# Designing a minibinder against riboflavin synthase

The surface this binder covered on an Actinomycetes riboflavin synthase centred on one helix, where a strip of nonpolar side chains ran between charged ones, and extended onto neighbouring loops.

Target sequence: MQGHIDGTATLLTVTPGGAWRVLRFSLPPEAAPLVTDKGSIAVDGVSLTVSAISPAEAPEQWFEVSLIPETLAATTLGGRAIGDRVNIETDILARHVERMLALRGVAEARA

Starting binder, 79 residues: SLHHNPAAFNLLLRYFITLFQIVKRRPGISKREIKAVGQDIINLFGGVDLSILDRVEREMKKELPNDKKKIRRFFDIVR

A model of the two together, with the target as the first chain:
Amino acid sequence: MQGHIDGTATLLTVTPGGAWRVLRFSLPPEAAPLVTDKGSIAVDGVSLTVSAISPAEAPEQWFEVSLIPETLAATTLGGRAIGDRVNIETDILARHVERMLALRGVAEARA
Amino acid sequence: SLHHNPAAFNLLLRYFITLFQIVKRRPGISKREIKAVGQDIINLFGGVDLSILDRVEREMKKELPNDKKKIRRFFDIVR
């Protein structure tokens, strides 16, 4: 965990499953390019793997995490309600690669 | 040398996995952009030879076994 906050997200849905639960969160515009499918994200300081992410063209960006029962019991995430806001921290490598892509995208557009 | 530095190799691997996953999500990224950023990553490590890139590709396929064909195509662009 990198120890800094990159934005806030809102809990949009909770889908109960058999052994675990799927939580869907909104992605603020500034964080959306920095979150990848199967990448790392910290949610209220809990390091999690992104299990699904919205298509790039979706008008409202979101990501999902799948929480096993142990995580639900051991963290505050098990008690979150729809509409709750959480802090998110994105992966530093994703931030760097996105910066490289942004710079190369500008160069290509000018060509 | 990356041949003798496992920590540096792992960081290089993490960079390429990250680029690959972003490219998978955003089909609008051009082959020229992918190649250019792949070269930017290589340059962060002072340049790498083809044997190191071959090793990165192999390790990515191990870590992402459902994406082996996409990973091969991705490295066709980067090389």

All structures and outcomes described here were computed, and none was checked by experiment.

Initially, binder helix 1 lay along target L93, A94, V97 and L101, while helix 2 covered target M100 and R104. Each trial made one or more replacements in the baseline, meaning the best design up to that point.

## The nonpolar strip

Trial 1, I22R, was predicted to weaken binding. The isoleucine had rested against target V97, E98 and L101. Arginine formed a salt bridge with E98 but left both nonpolar residues, and the binder shifted. The new charge pair apparently could not repay the lost hydrophobic packing.

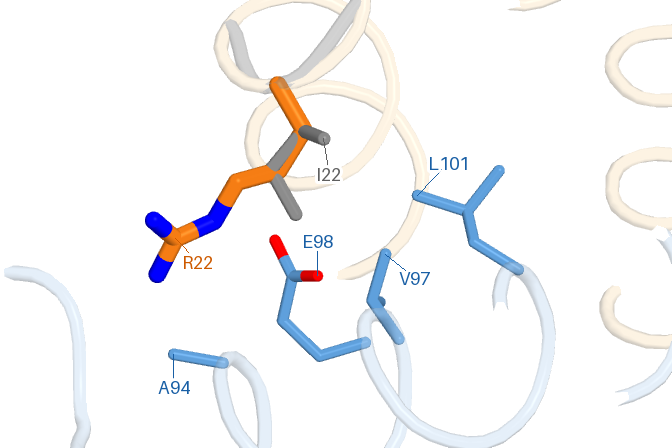
I22R near target V97, E98 and L101, with the old binder laid onto the new pose, the old side chain gray, the new one orange and target residues blue. Here and below, any dashes link polar atoms that lie close in one sampled model; the text follows the consensus of the predictions, so the two can differ.

With V37L and D40Y in trial 2, the modelled interface deteriorated. Binder V37 had touched target M100, L101 and R104, and D40 had paired with R104. In a shifted pose, leucine met target V97 and M100, while tyrosine sat against L93 and H96. The salt bridge disappeared, as did the hydrogen bond from binder Y15 to target H96. Either replacement could have driven the move.

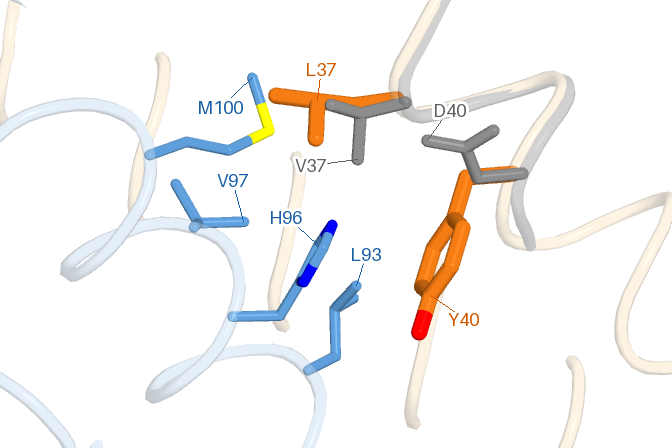
V37L and D40Y with target L93, H96, V97 and M100, the old binder superimposed on the new pose.

Trial 3 combined I22F with I29R, and the modelled interface improved, making this the baseline. Phenylalanine kept the isoleucine's partners and also reached target L34, T36 and A94, so the larger ring seemed to fill space between the target's helix and the adjoining segment. Binder position 29 touched target L101 before and after. This trial alone could not divide the credit.

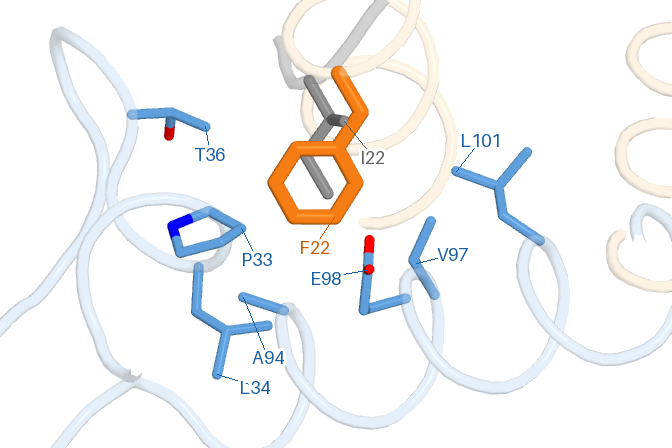
I22F among target L34, T36, A94, V97, E98 and L101.

L19E and E33K, in trial 4, were predicted to weaken binding greatly. Binder L19 had covered target V97 and L101, and E33 had leaned on target R104. The variant could not be placed reliably, leaving its contacts unknown. Burying a carboxylate against nonpolar residues was a plausible cause, though it was not tested alone.

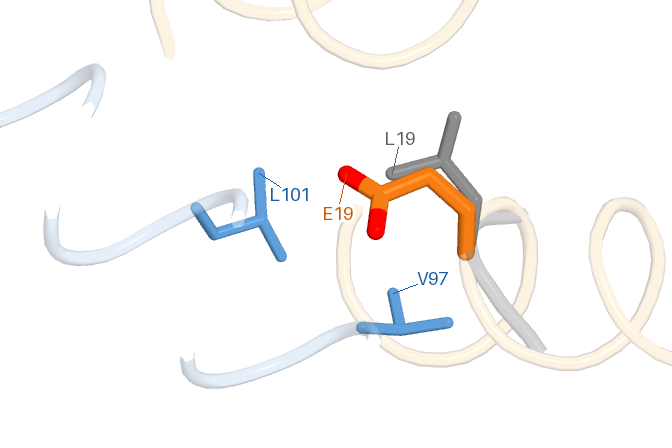
L19E beside target V97 and L101, with the variant laid onto the earlier design's pose.

## The flank of helix 1

In trial 5, R14H left the modelled interface essentially unchanged and was not kept. Arginine had only grazed target K38 and L93. Histidine settled more closely against L93, apparently too peripheral a gain to matter.

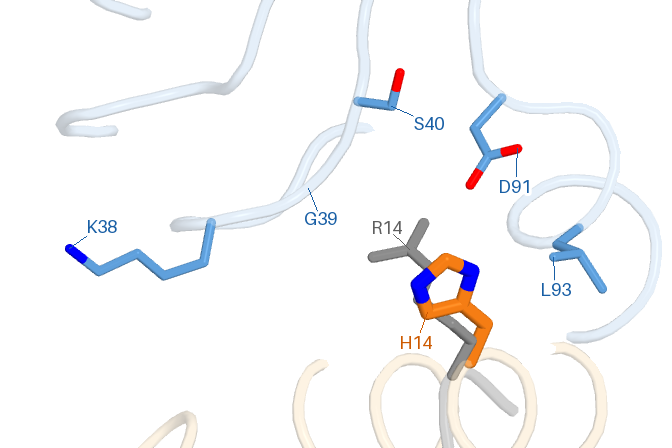
R14H near target K38, D91 and L93.

Predicted binding weakened with Q21H in trial 6. Glutamine had touched target T36 and hydrogen-bonded to the backbone of target D37. Histidine preserved both interactions and added packing against D37, so the contacts did not explain the decline.

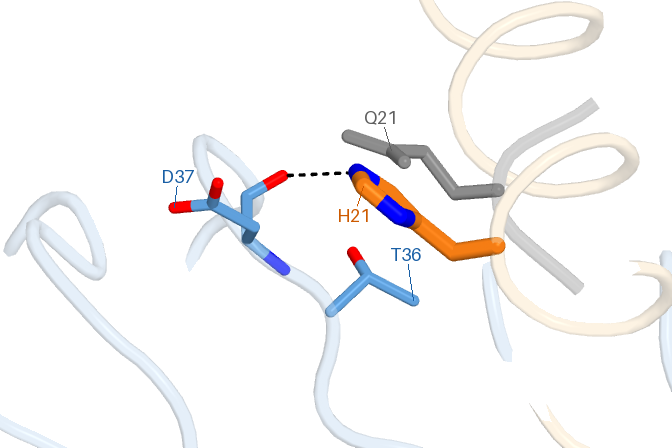
Q21H beside target T36 and D37.

Trial 7 paired Q21L with L64F, and the modelled interface deteriorated. Leucine still touched target T36, but its side chain could not hydrogen-bond to the D37 backbone. Phenylalanine, in a binder loop, made fuller contact with target K38 than L64 had. The missing hydrogen bond may have outweighed that gain.

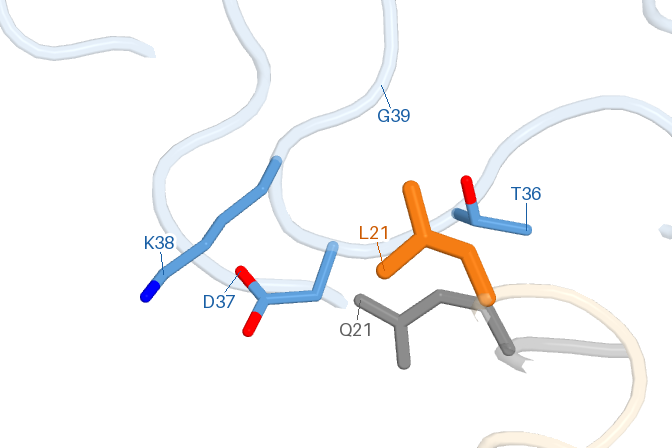
Q21L with target T36, D37, K38 and G39.

## The target helix and its polar borders

Together, E33K and A36E were predicted to weaken binding in trial 8. Both original helix 2 residues had touched target R104. Lysine added contacts with target L101 and G105, including a hydrogen bond to the L101 backbone, and glutamate formed a salt bridge with R104. These gains did not account for the result, although exposed polar interactions often barely repay the cost of displacing water.

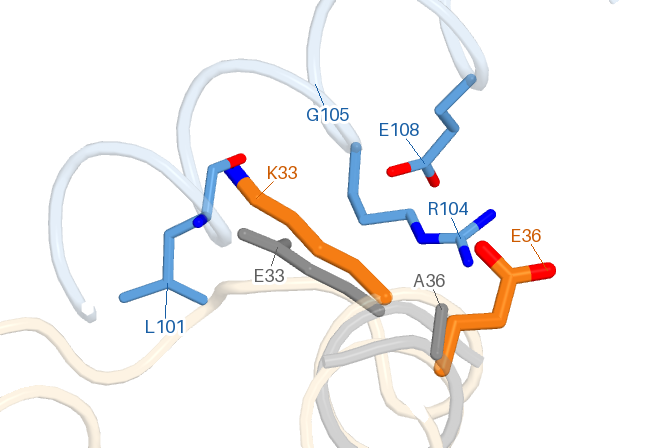
E33K and A36E near target L101, R104, G105 and E108.

The modelled interface deteriorated sharply in trial 9, with R25F and D40L. Binder R25 had lain against target I53 and A56 and hydrogen-bonded to Q61 and the S54 backbone, while binder D40 had paired with target R104. No dependable pose emerged. Neither nonpolar side chain could supply those polar interactions, which may have loosened both helices at once.

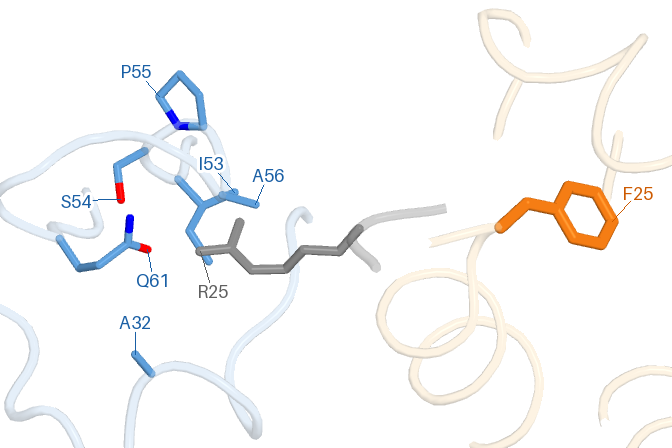
R25F near target I53, S54, A56 and Q61, with the variant placed on the earlier design's pose.

Trial 10 introduced R14A and L19G, and predicted binding became far weaker. The binder had no trustworthy placement. Since binder R14 had made only glancing contact and had tolerated histidine, suspicion fell more on L19G. Glycine would remove the side chain covering target V97 and L101 and could also destabilize helix 1.

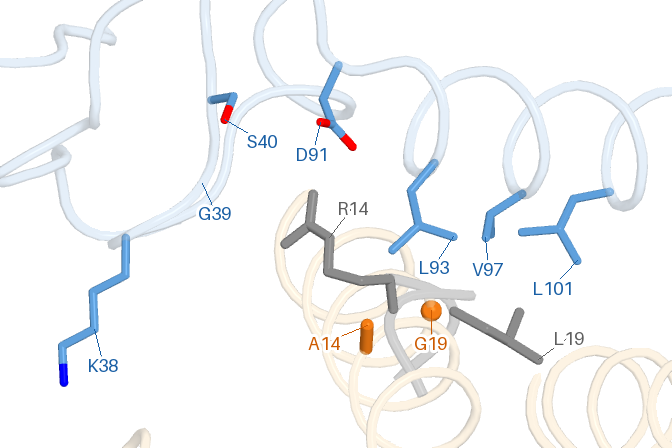
L19G and R14A with target K38, L93, V97 and L101.

E33D made little difference to predicted binding in trial 11, and the baseline stood. The shorter acid still touched target R104, although it sat near the like charge of target E108. This edge position seemed to accept either acid.

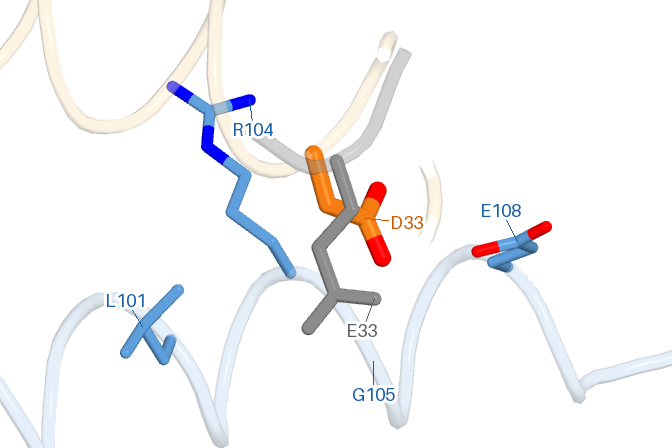
E33D near target R104, G105 and E108.

In trial 12, T18R with A36V made the modelled interface much worse. Threonine had fitted against target L93, A94 and V97. Arginine retained those partners, formed salt bridges with target D6 and E89, and hydrogen-bonded to the T90 backbone. However, the pose moved: binder Q21 and F22 lost their packing on target T36, and F22 also left target L34. Valine touched target R104 as alanine had, suggesting that the bulky arginine was what displaced helix 1.

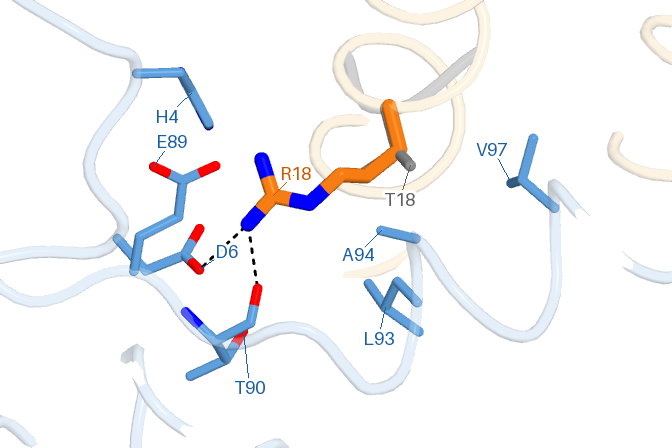
T18R among target D6, E89, T90, L93, A94 and V97, with the old binder overlaid on the new pose.

Predicted binding held about level with L11W in trial 13, and the replacement was not carried forward. Tryptophan, early in helix 1, rested on target L93, which leucine had only brushed. As at binder position 14, extra contact with L93 seemed to offer little.

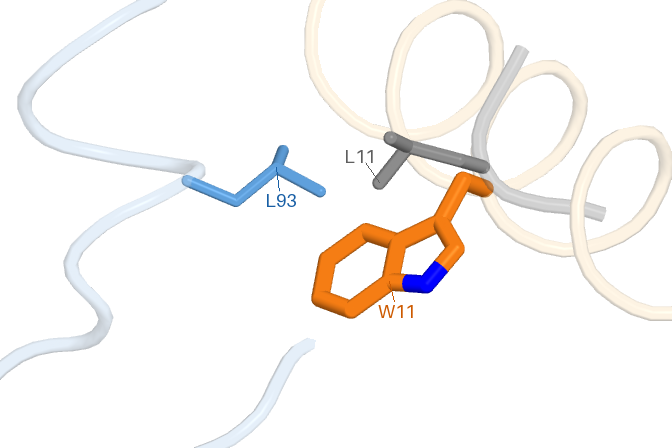
L11W beside target L93.

## The binder's connecting loop and adjoining helices

Trial 14, R29I, was predicted to strengthen binding and became the baseline. It restored the original loop residue while retaining F22. Both side chains touched target L101, but isoleucine probably suited that nonpolar neighbour better. Binder R26 also gained a hydrogen bond to the backbone of target P33, perhaps reflecting a better-seated loop.

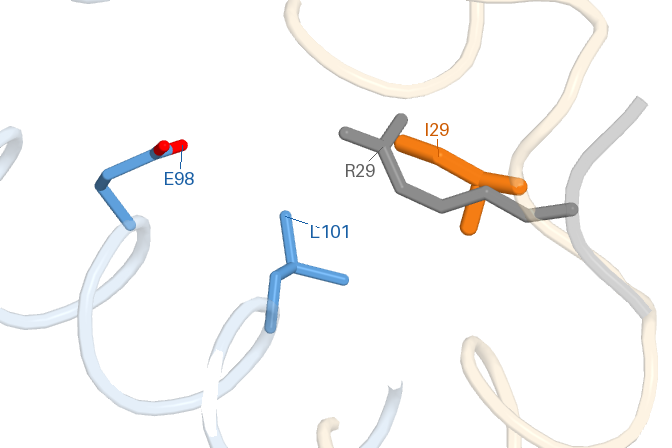
R29I near target E98 and L101.

With R26Y and I41L in trial 15, the modelled interface deteriorated severely. Tyrosine touched target A56 but gave up arginine's salt bridge to target E98 and hydrogen bond to the P33 backbone. Binder F22 also lost contact with target L34. Binder position 41 stayed against target M100, making the loop replacement the likelier cause.

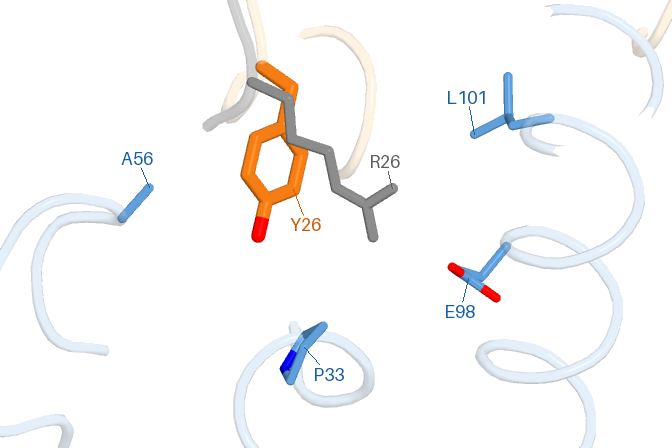
R26Y with target P33, A56, E98 and L101.

R25K, in trial 16, was predicted to weaken binding greatly. Lysine kept the positive charge but abandoned target I53, S54, A56 and Q61, hydrogen-bonding instead to the backbones of target A32 and V35. The site appeared to need arginine's reach and its flat, hydrogen-bonding guanidinium group, for which charge alone was no substitute.

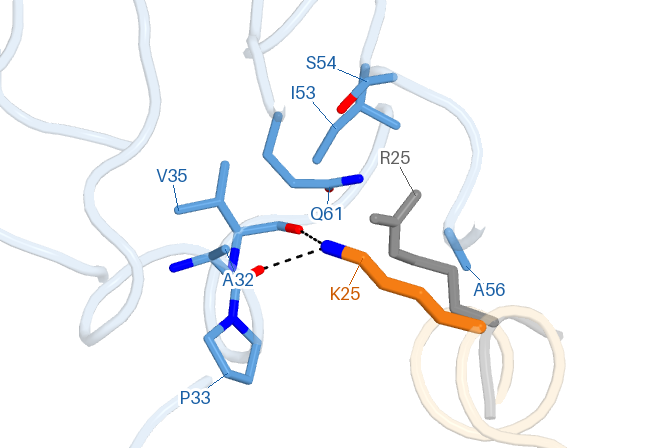
R25K among target A32, V35, I53, S54, A56 and Q61.

Trial 17 brought F22W and R26W, and the modelled interface deteriorated drastically. No credible pose was found. Tryptophan may have been too large for the space phenylalanine occupied between target L34 and V97, and at binder position 26 it could not form the salt bridge to target E98. The two effects could not be separated.

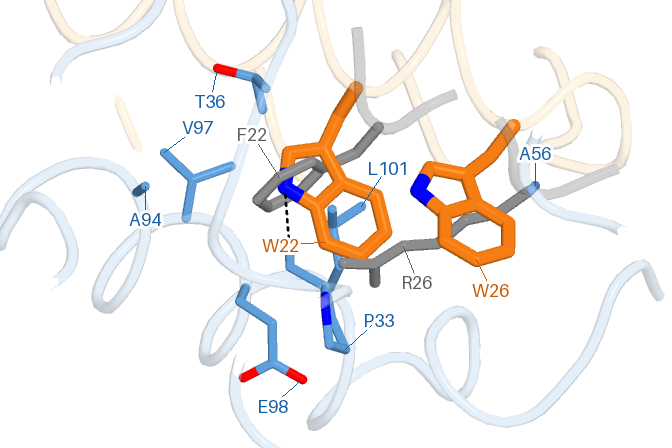
F22W and R26W near target P33, T36, V97, E98 and L101.

For L19P with A36E in trial 18, predicted binding fell steeply. The binder's position was too uncertain to assign contacts. Proline lacks the backbone hydrogen needed within a helix and probably distorted helix 1 where leucine had met target V97 and L101. A36E, beside target R104, had also appeared in trial 8 and could have contributed.

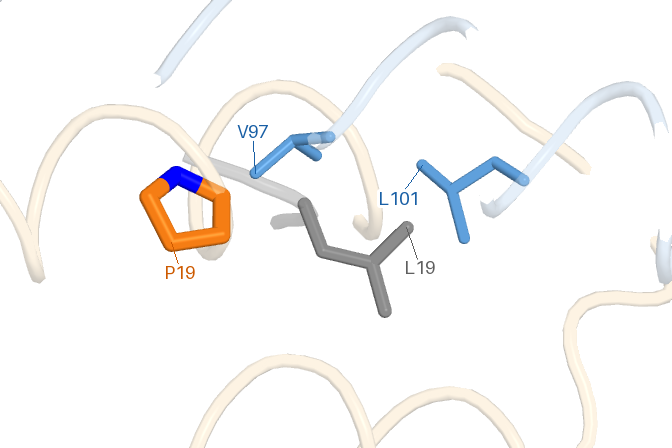
L19P beside target V97 and L101.

## The interface as a whole

The best design was the baseline from trial 14: SLHHNPAAFNLLLRYFITLFQFVKRRPGISKREIKAVGQDIINLFGGVDLSILDRVEREMKKELPNDKKKIRRFFDIVR

Its modelled interface was confidently placed and far better than the starting one. With I29R reversed, I22F was the only remaining difference and could be credited with the improvement.

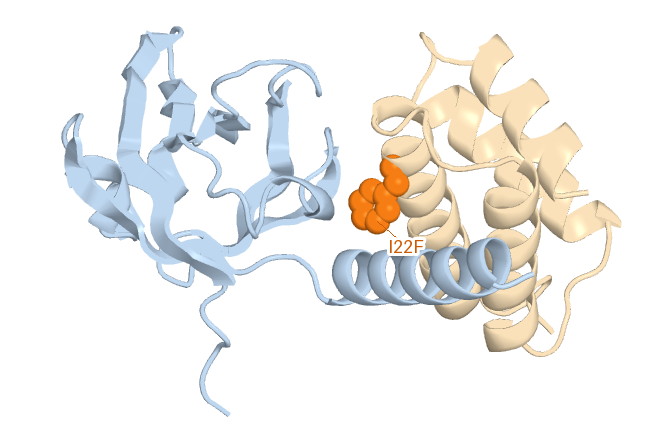
The whole final complex, with the target pale blue, the binder pale orange and the I22F side chain as orange spheres.

The predictions favored a closely fitted, largely nonpolar core. Binder Y15, T18, L19 and I29 covered the target strip from L93 to L101, with Y15 also hydrogen-bonding to target H96. Phenylalanine at binder position 22 bridged that strip to target L34 and T36. Binder V37, I41 and L44 covered target M100, though their individual importance was not established.

Around that core, the predictions favored specific polar side chains on the binder: glutamine at 21 for the target D37 backbone, arginine at 25 for target S54 and Q61, and, on evidence from paired replacements only, arginine at 26 for target E98 and aspartate at 40 for target R104. They argued against arginine at 22 and lysine at 25, and, less directly, against a long charged side chain at 18 or charged and helix-breaking residues at 19. Extra packing from binder positions 11 and 14 brought no clear predicted benefit.